# Reading an antibody interface with HypC

The starting design is an antibody Fv that lies across the strands of hydrogenase maturation factor HypC from Pseudomonadota.

Target: MCLAIPAKITALLPDGMAKVSLDGVSKVISVALIDDPAVGDYVVLHVGYALTKIDAEEAQRTLELLAEAGALAAPVPEGAA

Starting design: VH: QVQLQESGPGLVKPSETLSLTCTVSGFLDSFDAKHWVRQAPGKGLEWLGVIANFDFTLYNTPFTSRLTISVDTSKNQFSLKLSSVTAADTAVYYCARIDWFGNVHWGQGTLVTVSS VL: EIVLTQSPDFQSVTPKEKVTITCRASQSVESILHWYQQKPDQSPKLLIKHASTLVSGIPSRFSGSGSGTDFTLTINSLEAEDAATYYCQQDHSSYDTFGQGTKLEIK

Predicted starting complex, target first:
Amino acid sequence: MCLAIPAKITALLPDGMAKVSLDGVSKVISVALIDDPAVGDYVVLHVGYALTKIDAEEAQRTLELLAEAGALAAPVPEGAA
Amino acid sequence: QVQLQESGPGLVKPSETLSLTCTVSGFLDSFDAKHWVRQAPGKGLEWLGVIANFDFTLYNTPFTSRLTISVDTSKNQFSLKLSSVTAADTAVYYCARIDWFGNVHWGQGTLVTVSS
Amino acid sequence: EIVLTQSPDFQSVTPKEKVTITCRASQSVESILHWYQQKPDQSPKLLIKHASTLVSGIPSRFSGSGSGTDFTLTINSLEAEDAATYYCQQDHSSYDTFGQGTKLEIK
Repeated sequence: MCLAIPAKITALLPDGMAKVSLDGVSKVISVALIDDPAVGDYVVLHVGYALTKIDAEEAQRTLELLAEAGALAAPVPEGAA
Repeated sequence: QVQLQESGPGLVKPSETLSLTCTVSGFLDSFDAKHWVRQAPGKGLEWLGVIANFDFTLYNTPFTSRLTISVDTSKNQFSLKLSSVTAADTAVYYCARIDWFGNVHWGQGTLVTVSS
Repeated sequence: EIVLTQSPDFQSVTPKEKVTITCRASQSVESILHWYQQKPDQSPKLLIKHASTLVSGIPSRFSGSGSGTDFTLTINSLEAEDAATYYCQQDHSSYDTFGQGTKLEIK
């Protein structure tokens, strides 16, 4: 199972896109795979897509675990060669 | 060492199209957020728009009808076209790139003057 | 559109003094607010990201604080080279916006 990094939707954009925040870094990603995406939803990111929504308490716990492991300080770039 | 450099004509006539290219000396990742920002002489910074993941573009509201941003990742370049320019479009134009980690790189800026 | 309003527009300051610049957002940007320094004829330089994270290579006399709508950039002991225009910037909303700028000059 890939380690999924939760992100929070901060704005909905045209064409099935959204802006998300991951540890303060703003990113443009696709929410085309998400049913009824909304600002404030937490989603799991993979390769420029949001894959699924997750509960806010679950997202916060996951972010806390990732921070304890040092994973949030240097997330792996998507599509990096 | 990532460097960005704007290039294009420094003088454009009213009603014509302003065209600029930003060349990235390092690798330009398709997931990077690629921005254009301008600054009129003596004025503040004004965000024009972005081309980002999956070539998604978003233009600041006043420019929606006049602005086109495009990318050519094979050349490590992204470009700006602003149509129907007036003297109000005279400014220093900056390109900027934000990588996945949030690191920001700015070009040096290029002055474009709109004058007869 | 989120409007960022900086205060003051201009401040003349003495070296070694503490300087405080504020940025107020018209609606919450959470902590997705950044501070830039721009010297004459230069590109903007990122100082603080995500309200309070000091960018690598920026002197520790710079710090940022705040969340939601009210943000502060602080220079704890002003140096002569800090004379510049400072901008806040948000990329929380659909459209990025900049504050109008705060110009610092040395007395």

Numbering is sequential along each chain. Binder residues are marked heavy or light, and all others belong to the target. None of these binders has been made or tested; structures and binding effects alike are predictions.

Heavy Phe56 rests on a hydrophobic patch of Leu13, Pro14, Met17 and Val28, while heavy Phe31 and Phe54 lie around Gly48 and heavy Trp100 meets Lys27. Light CDR3 makes backbone hydrogen bonds to the strands, and light Glu30 and Asp96 form salt bridges with Lys8 and Lys19, respectively.

## Round 1: heavy A33E and N53I

Do heavy A33E and N53I reduce binding? No, they increase predicted binding, and this variant becomes the current lead.

Heavy Ala33 has no lasting contact, whereas the longer, polar glutamate hydrogen-bonds to the Val28 backbone. Heavy Ile53 gives up asparagine's bond to Gly48, and heavy Trp100 gains Leu22. The glutamate is a plausible contributor, but neither substitution is tested alone.

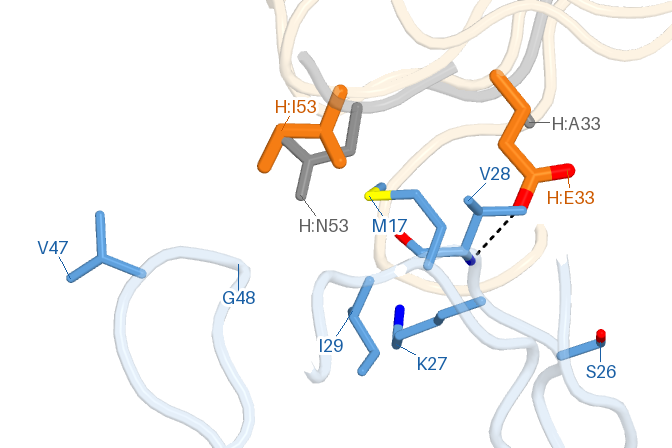
Heavy N53I and A33E near target Val28 and Gly48, with old side chains gray, new ones orange and target residues blue. In every panel, a dashed line is a polar contact in that particular model; only those that persist from model to model count as bonds in the text.

## Round 2: heavy W100L and G102L

True or false: heavy W100L with G102L would cost binding. True, predicted binding falls sharply.

In the current lead, heavy Trp100 lies against Leu22 and Lys27, and heavy Gly102 skims Val25. The variant cannot be placed reliably, so lost aromatic surface and crowding at the glycine are only possibilities.

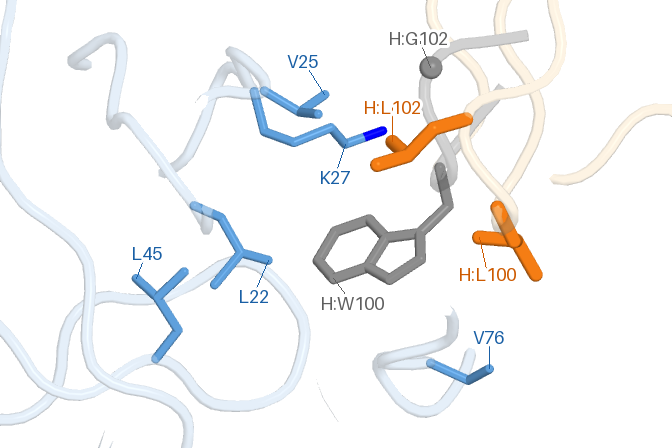
Heavy W100L and G102L near target Leu22, Val25 and Lys27.

## Round 3: heavy F31V and F56Y

Would heavy F31V and F56Y strengthen the grip? Yes, modelled binding strengthens, and both are carried forward.

Heavy Tyr56 keeps most of the hydrophobic patch and adds a hydrogen bond to the Pro14 backbone, while heavy Leu58 settles against Leu13. These gains may outweigh the smaller heavy Val31 letting go of Val47.

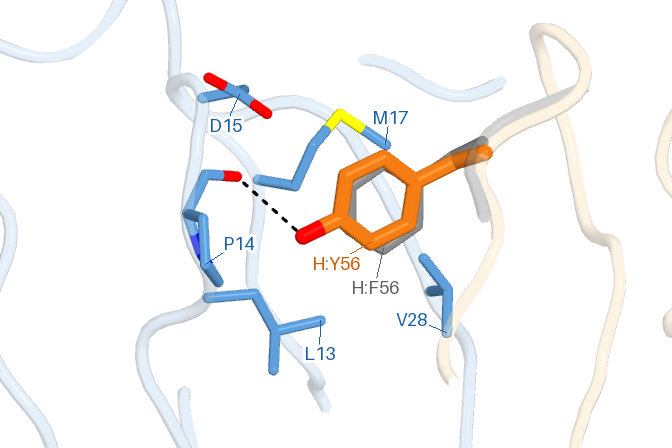
Heavy F56Y among target Leu13, Pro14, Met17 and Val28.

## Round 4: heavy I53F and F54M

Do heavy I53F and F54M reduce binding? Yes, they are predicted to reduce it.

Heavy Phe53 presses on Gly48 and Tyr49, where isoleucine only grazes the surface, and heavy Met54 retains Tyr49. However, heavy Tyr56 loses Val28, suggesting that redistributing bulk unsettles this loop.

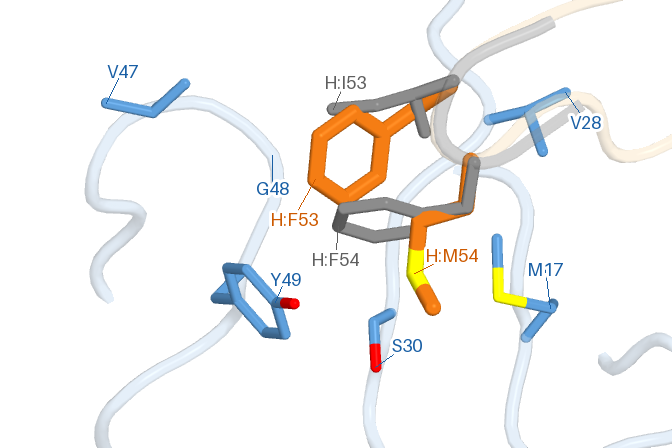
Heavy I53F and F54M near target Gly48 and Tyr49.

## Round 5: heavy A52R and light D96G

True or false: heavy A52R with light D96G would cost binding. True, the computed loss is large.

No dependable pose emerges. Arginine may be too big for the spot where heavy Ala52 meets Val28, and glycine cannot supply the charge that pairs light Asp96 with Lys19.

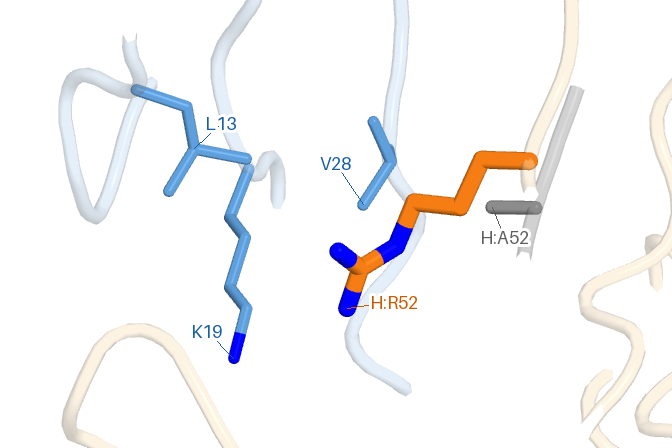
Heavy A52R near target Leu13, Lys19 and Val28.

## Round 6: light E30D and D91I

Would light E30D and D91I strengthen the grip? No, the predicted grip weakens.

Light Asp30, a carbon shorter than glutamate, loses the Lys8 salt bridge. Light Ile91 preserves the backbone bonds to Lys19 and Ser26. Shorter reach may be responsible, although heavy Tyr56 also slips off Val28 and light His50 off Ala74.

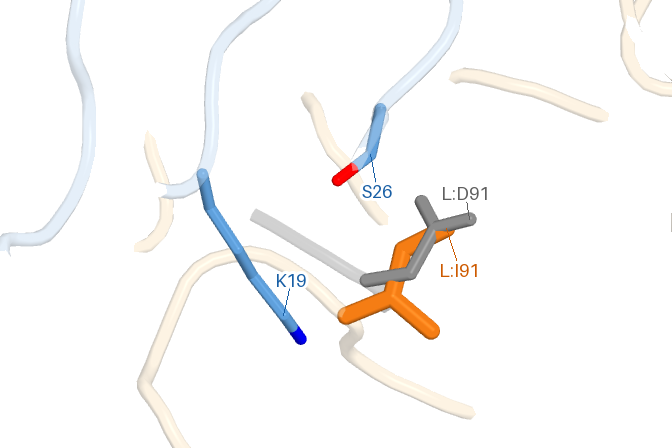
Light D91I beside target Lys19 and Ser26.

## Round 7: heavy F101Y and light H50Y

Do heavy F101Y and light H50Y reduce binding? Yes, modelled binding drops steeply.

Heavy position 101 stays marginal with either ring. Light Tyr50 trades histidine's hydrogen bond to the Gly24 backbone for one to Ser26, and light Asp91 loses its packing there. These modest changes do not explain so large a drop.

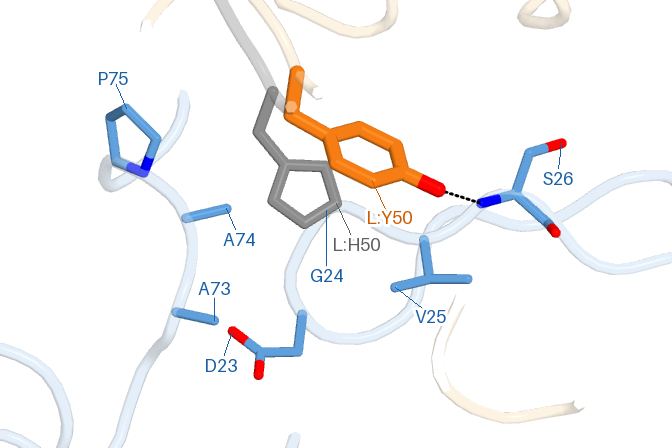
Light H50Y near target Gly24, Val25 and Ser26.

## Round 8: heavy F54T and light H92Q

True or false: heavy F54T with light H92Q would cost binding. True, much predicted binding is lost.

Light Gln92 holds Thr10 just as histidine does. Heavy Thr54 only brushes Tyr49, which phenylalanine leans against, so the missing ring seems the likelier cause.

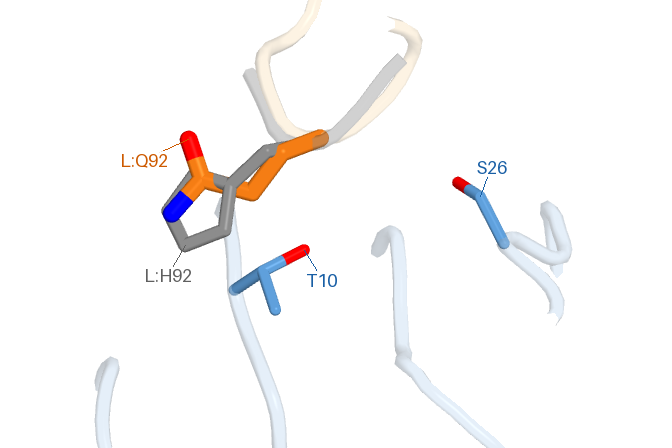
Light H92Q near target Thr10 and Ser26.

## Round 9: light S31N and H92F

Would light S31N and H92F strengthen the grip? No, computed binding stays roughly level, and neither is kept.

Light Asn31 hydrogen-bonds to the backbone of Pro75, which serine hardly reaches, but a bond to a loop near the target's end may be worth little. Light Phe92 keeps the Thr10 contacts, whose backbone bond needs no particular side chain.

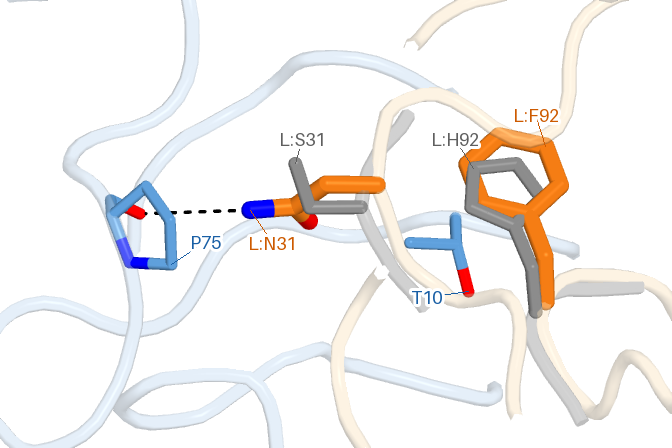
Light H92F and S31N with target Thr10 and Pro75.

## Round 10: heavy V31F and light I32H

Do heavy V31F and light I32H reduce binding? No, predicted binding increases, and both enter the current lead.

Restored heavy Phe31 regains Val47. Where light Ile32 only grazes the target, histidine hydrogen-bonds to Ser21 and fits against Ser21, Gly24 and Ser26. A polar ring appears to suit these small residues, even though light His50 loses its Gly24 bond. Either substitution may contribute.

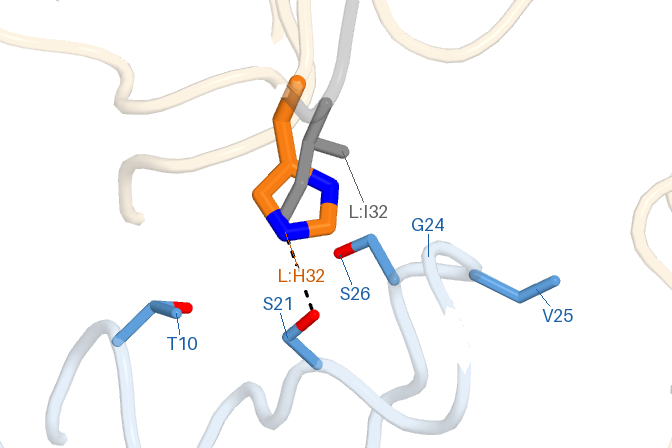
Light I32H beside target Ser21, Gly24 and Ser26.

## Round 11: heavy I53P and Y56F

True or false: heavy I53P with Y56F would cost binding. True, modelled binding declines.

Without the hydroxyl, heavy Phe56 cannot bond to Pro14, and heavy Leu58 leaves Leu13. Heavy Pro53, like isoleucine, makes little contact, but its constrained backbone may distort the loop.

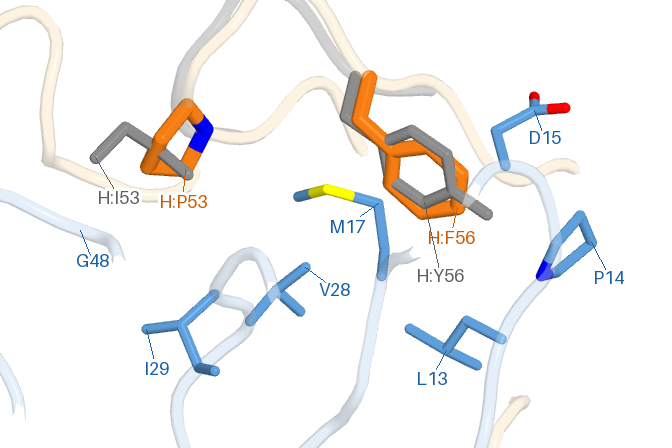
Heavy Y56F and I53P near target Pro14, Met17 and Val28.

## Round 12: heavy F54Y and G102E

Would heavy F54Y and G102E strengthen the grip? No, the predicted grip is far weaker.

The variant's placement is too uncertain to read. Glutamate may force bulk and charge against nonpolar Val25, or the added hydroxyl may spoil the fit of heavy Phe54 on Gly48 and Tyr49.

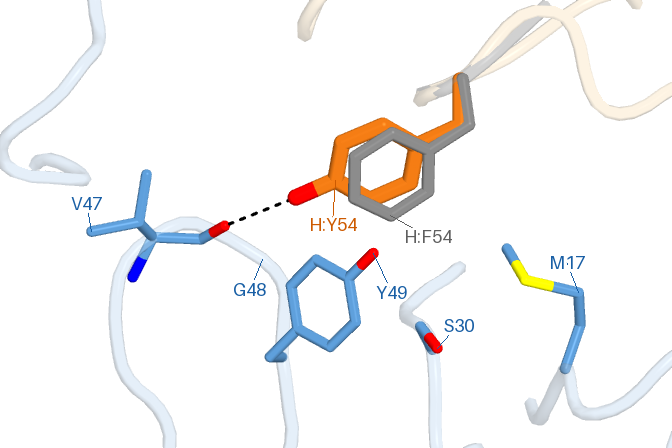
Heavy F54Y near target Gly48 and Tyr49.

## Round 13: heavy F54I and W100Q

Do heavy F54I and W100Q reduce binding? Yes, computed binding falls greatly.

Heavy Ile54 touches Met17 instead of Gly48 and Tyr49, and heavy Gln100 loses tryptophan's hold on Leu22 and Lys27. The binder shifts, and light His32 leaves Ser21. One or both rings probably anchor its orientation.

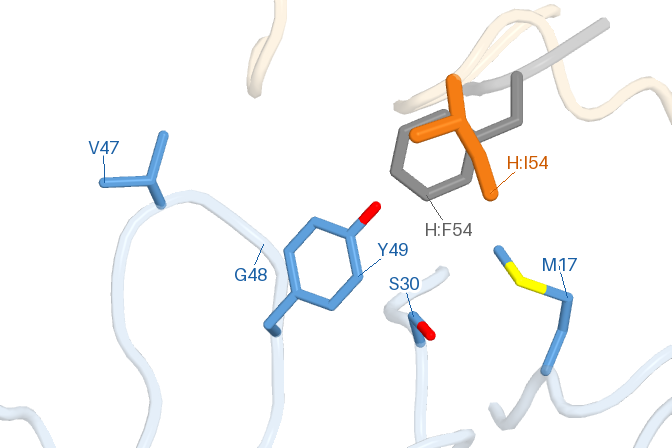
Heavy F54I near target Met17, Gly48 and Tyr49.

## Round 14: light E30Y and H50W

True or false: light E30Y with H50W would cost binding. True, binding is predicted to suffer.

Light Trp50 adds a bond to the Gly24 backbone and spreads onto Ala73 and Ala74, but uncharged light Tyr30 abandons Lys8. As in round 6, a broken salt bridge accompanies the decline, suggesting that it matters.

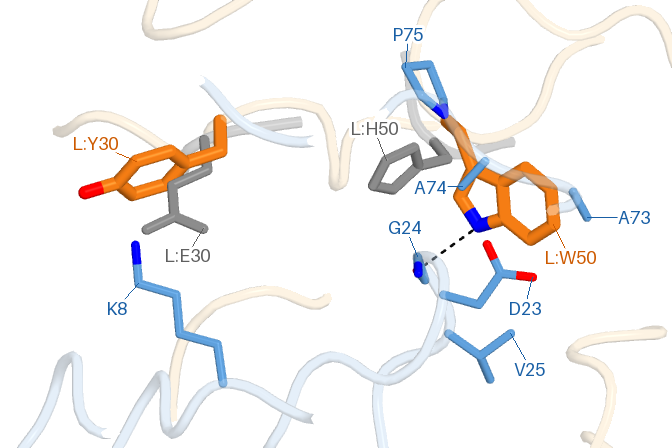
Light H50W and E30Y near target Lys8, Gly24 and Ala74.

## Round 15: heavy F31Y and Y56F

Would heavy F31Y and Y56F strengthen the grip? No, modelled binding is about the same, and the current lead stands.

Heavy Tyr31 keeps Val47. Heavy Phe56 loses the Pro14 bond but still covers the patch. Unless the substitutions offset each other, that bond adds little, which casts suspicion on the proline in round 11.

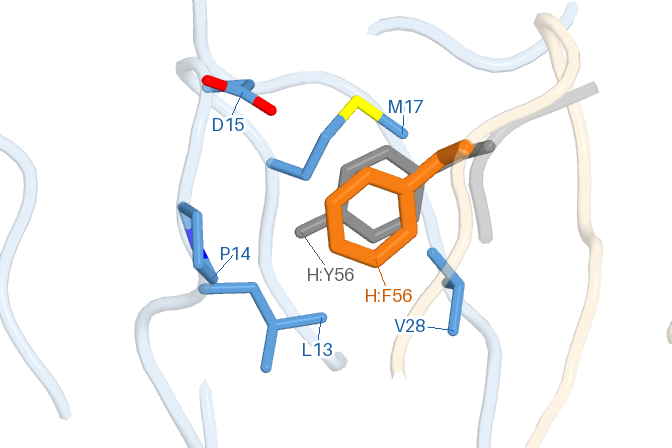
Heavy Y56F among target Leu13, Pro14, Met17 and Val28.

## Round 16: heavy Y56F and G102A

Do heavy Y56F and G102A reduce binding? Yes, the predicted reduction is large.

Heavy Phe56 again drops the Pro14 bond. Heavy Ala102 presses on Val25, the binder moves, and heavy Trp100 loses its backbone bond to Lys27. Since round 15 tolerates heavy Y56F, the added methyl is the likelier culprit, consistent with the poor results of variants carrying leucine or glutamate there.

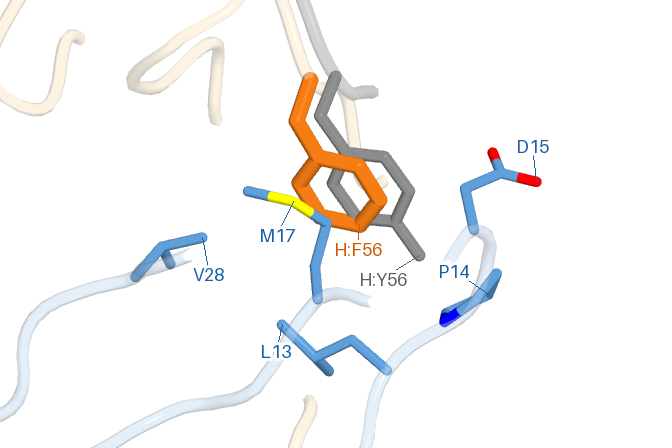
Heavy Y56F beside target Pro14, Met17 and Val28.

## What HypC wants from a binder

The best design is that of round 10, predicted to bind far better than the start. It differs by heavy A33E, N53I and F56Y and light I32H.

Final design: VH: QVQLQESGPGLVKPSETLSLTCTVSGFLDSFDEKHWVRQAPGKGLEWLGVIAIFDYTLYNTPFTSRLTISVDTSKNQFSLKLSSVTAADTAVYYCARIDWFGNVHWGQGTLVTVSS VL: EIVLTQSPDFQSVTPKEKVTITCRASQSVESHLHWYQQKPDQSPKLLIKHASTLVSGIPSRFSGSGSGTDFTLTINSLEAEDAATYYCQQDHSSYDTFGQGTKLEIK

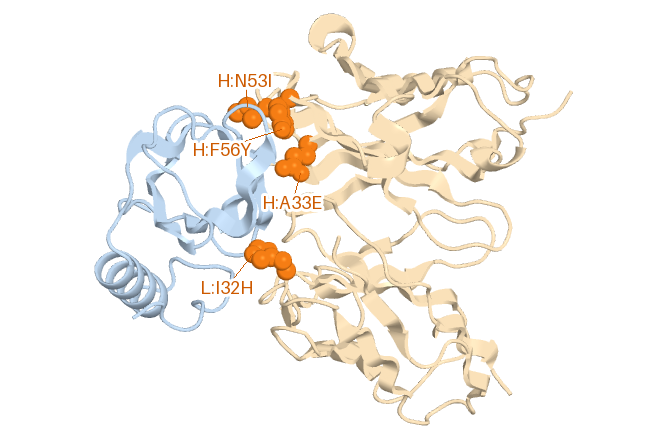
The final complex, with the target pale blue, the binder pale orange and side chains that differ from the start as orange spheres.

Because substitutions come in pairs, preferences at single positions are inferences. The predictions favor aromatic heavy-chain anchors: phenylalanine at 54 on Gly48 and Tyr49, tyrosine or perhaps phenylalanine at 56 on the Leu13 patch, and tryptophan at 100 on Leu22 and Lys27. They also favor small residues at heavy Ala52 and Gly102, while heavy position 31 is more permissive.

The favored polar contacts join heavy Glu33 to the Val28 backbone, light His32 to Ser21, light Glu30 to Lys8 and light Asp96 to Lys19, alongside the backbone bonds of light CDR3. The predictions argue against removing the anchoring rings, breaking the salt bridges, enlarging light His50, placing proline at heavy 53 or adding a side chain at heavy 102.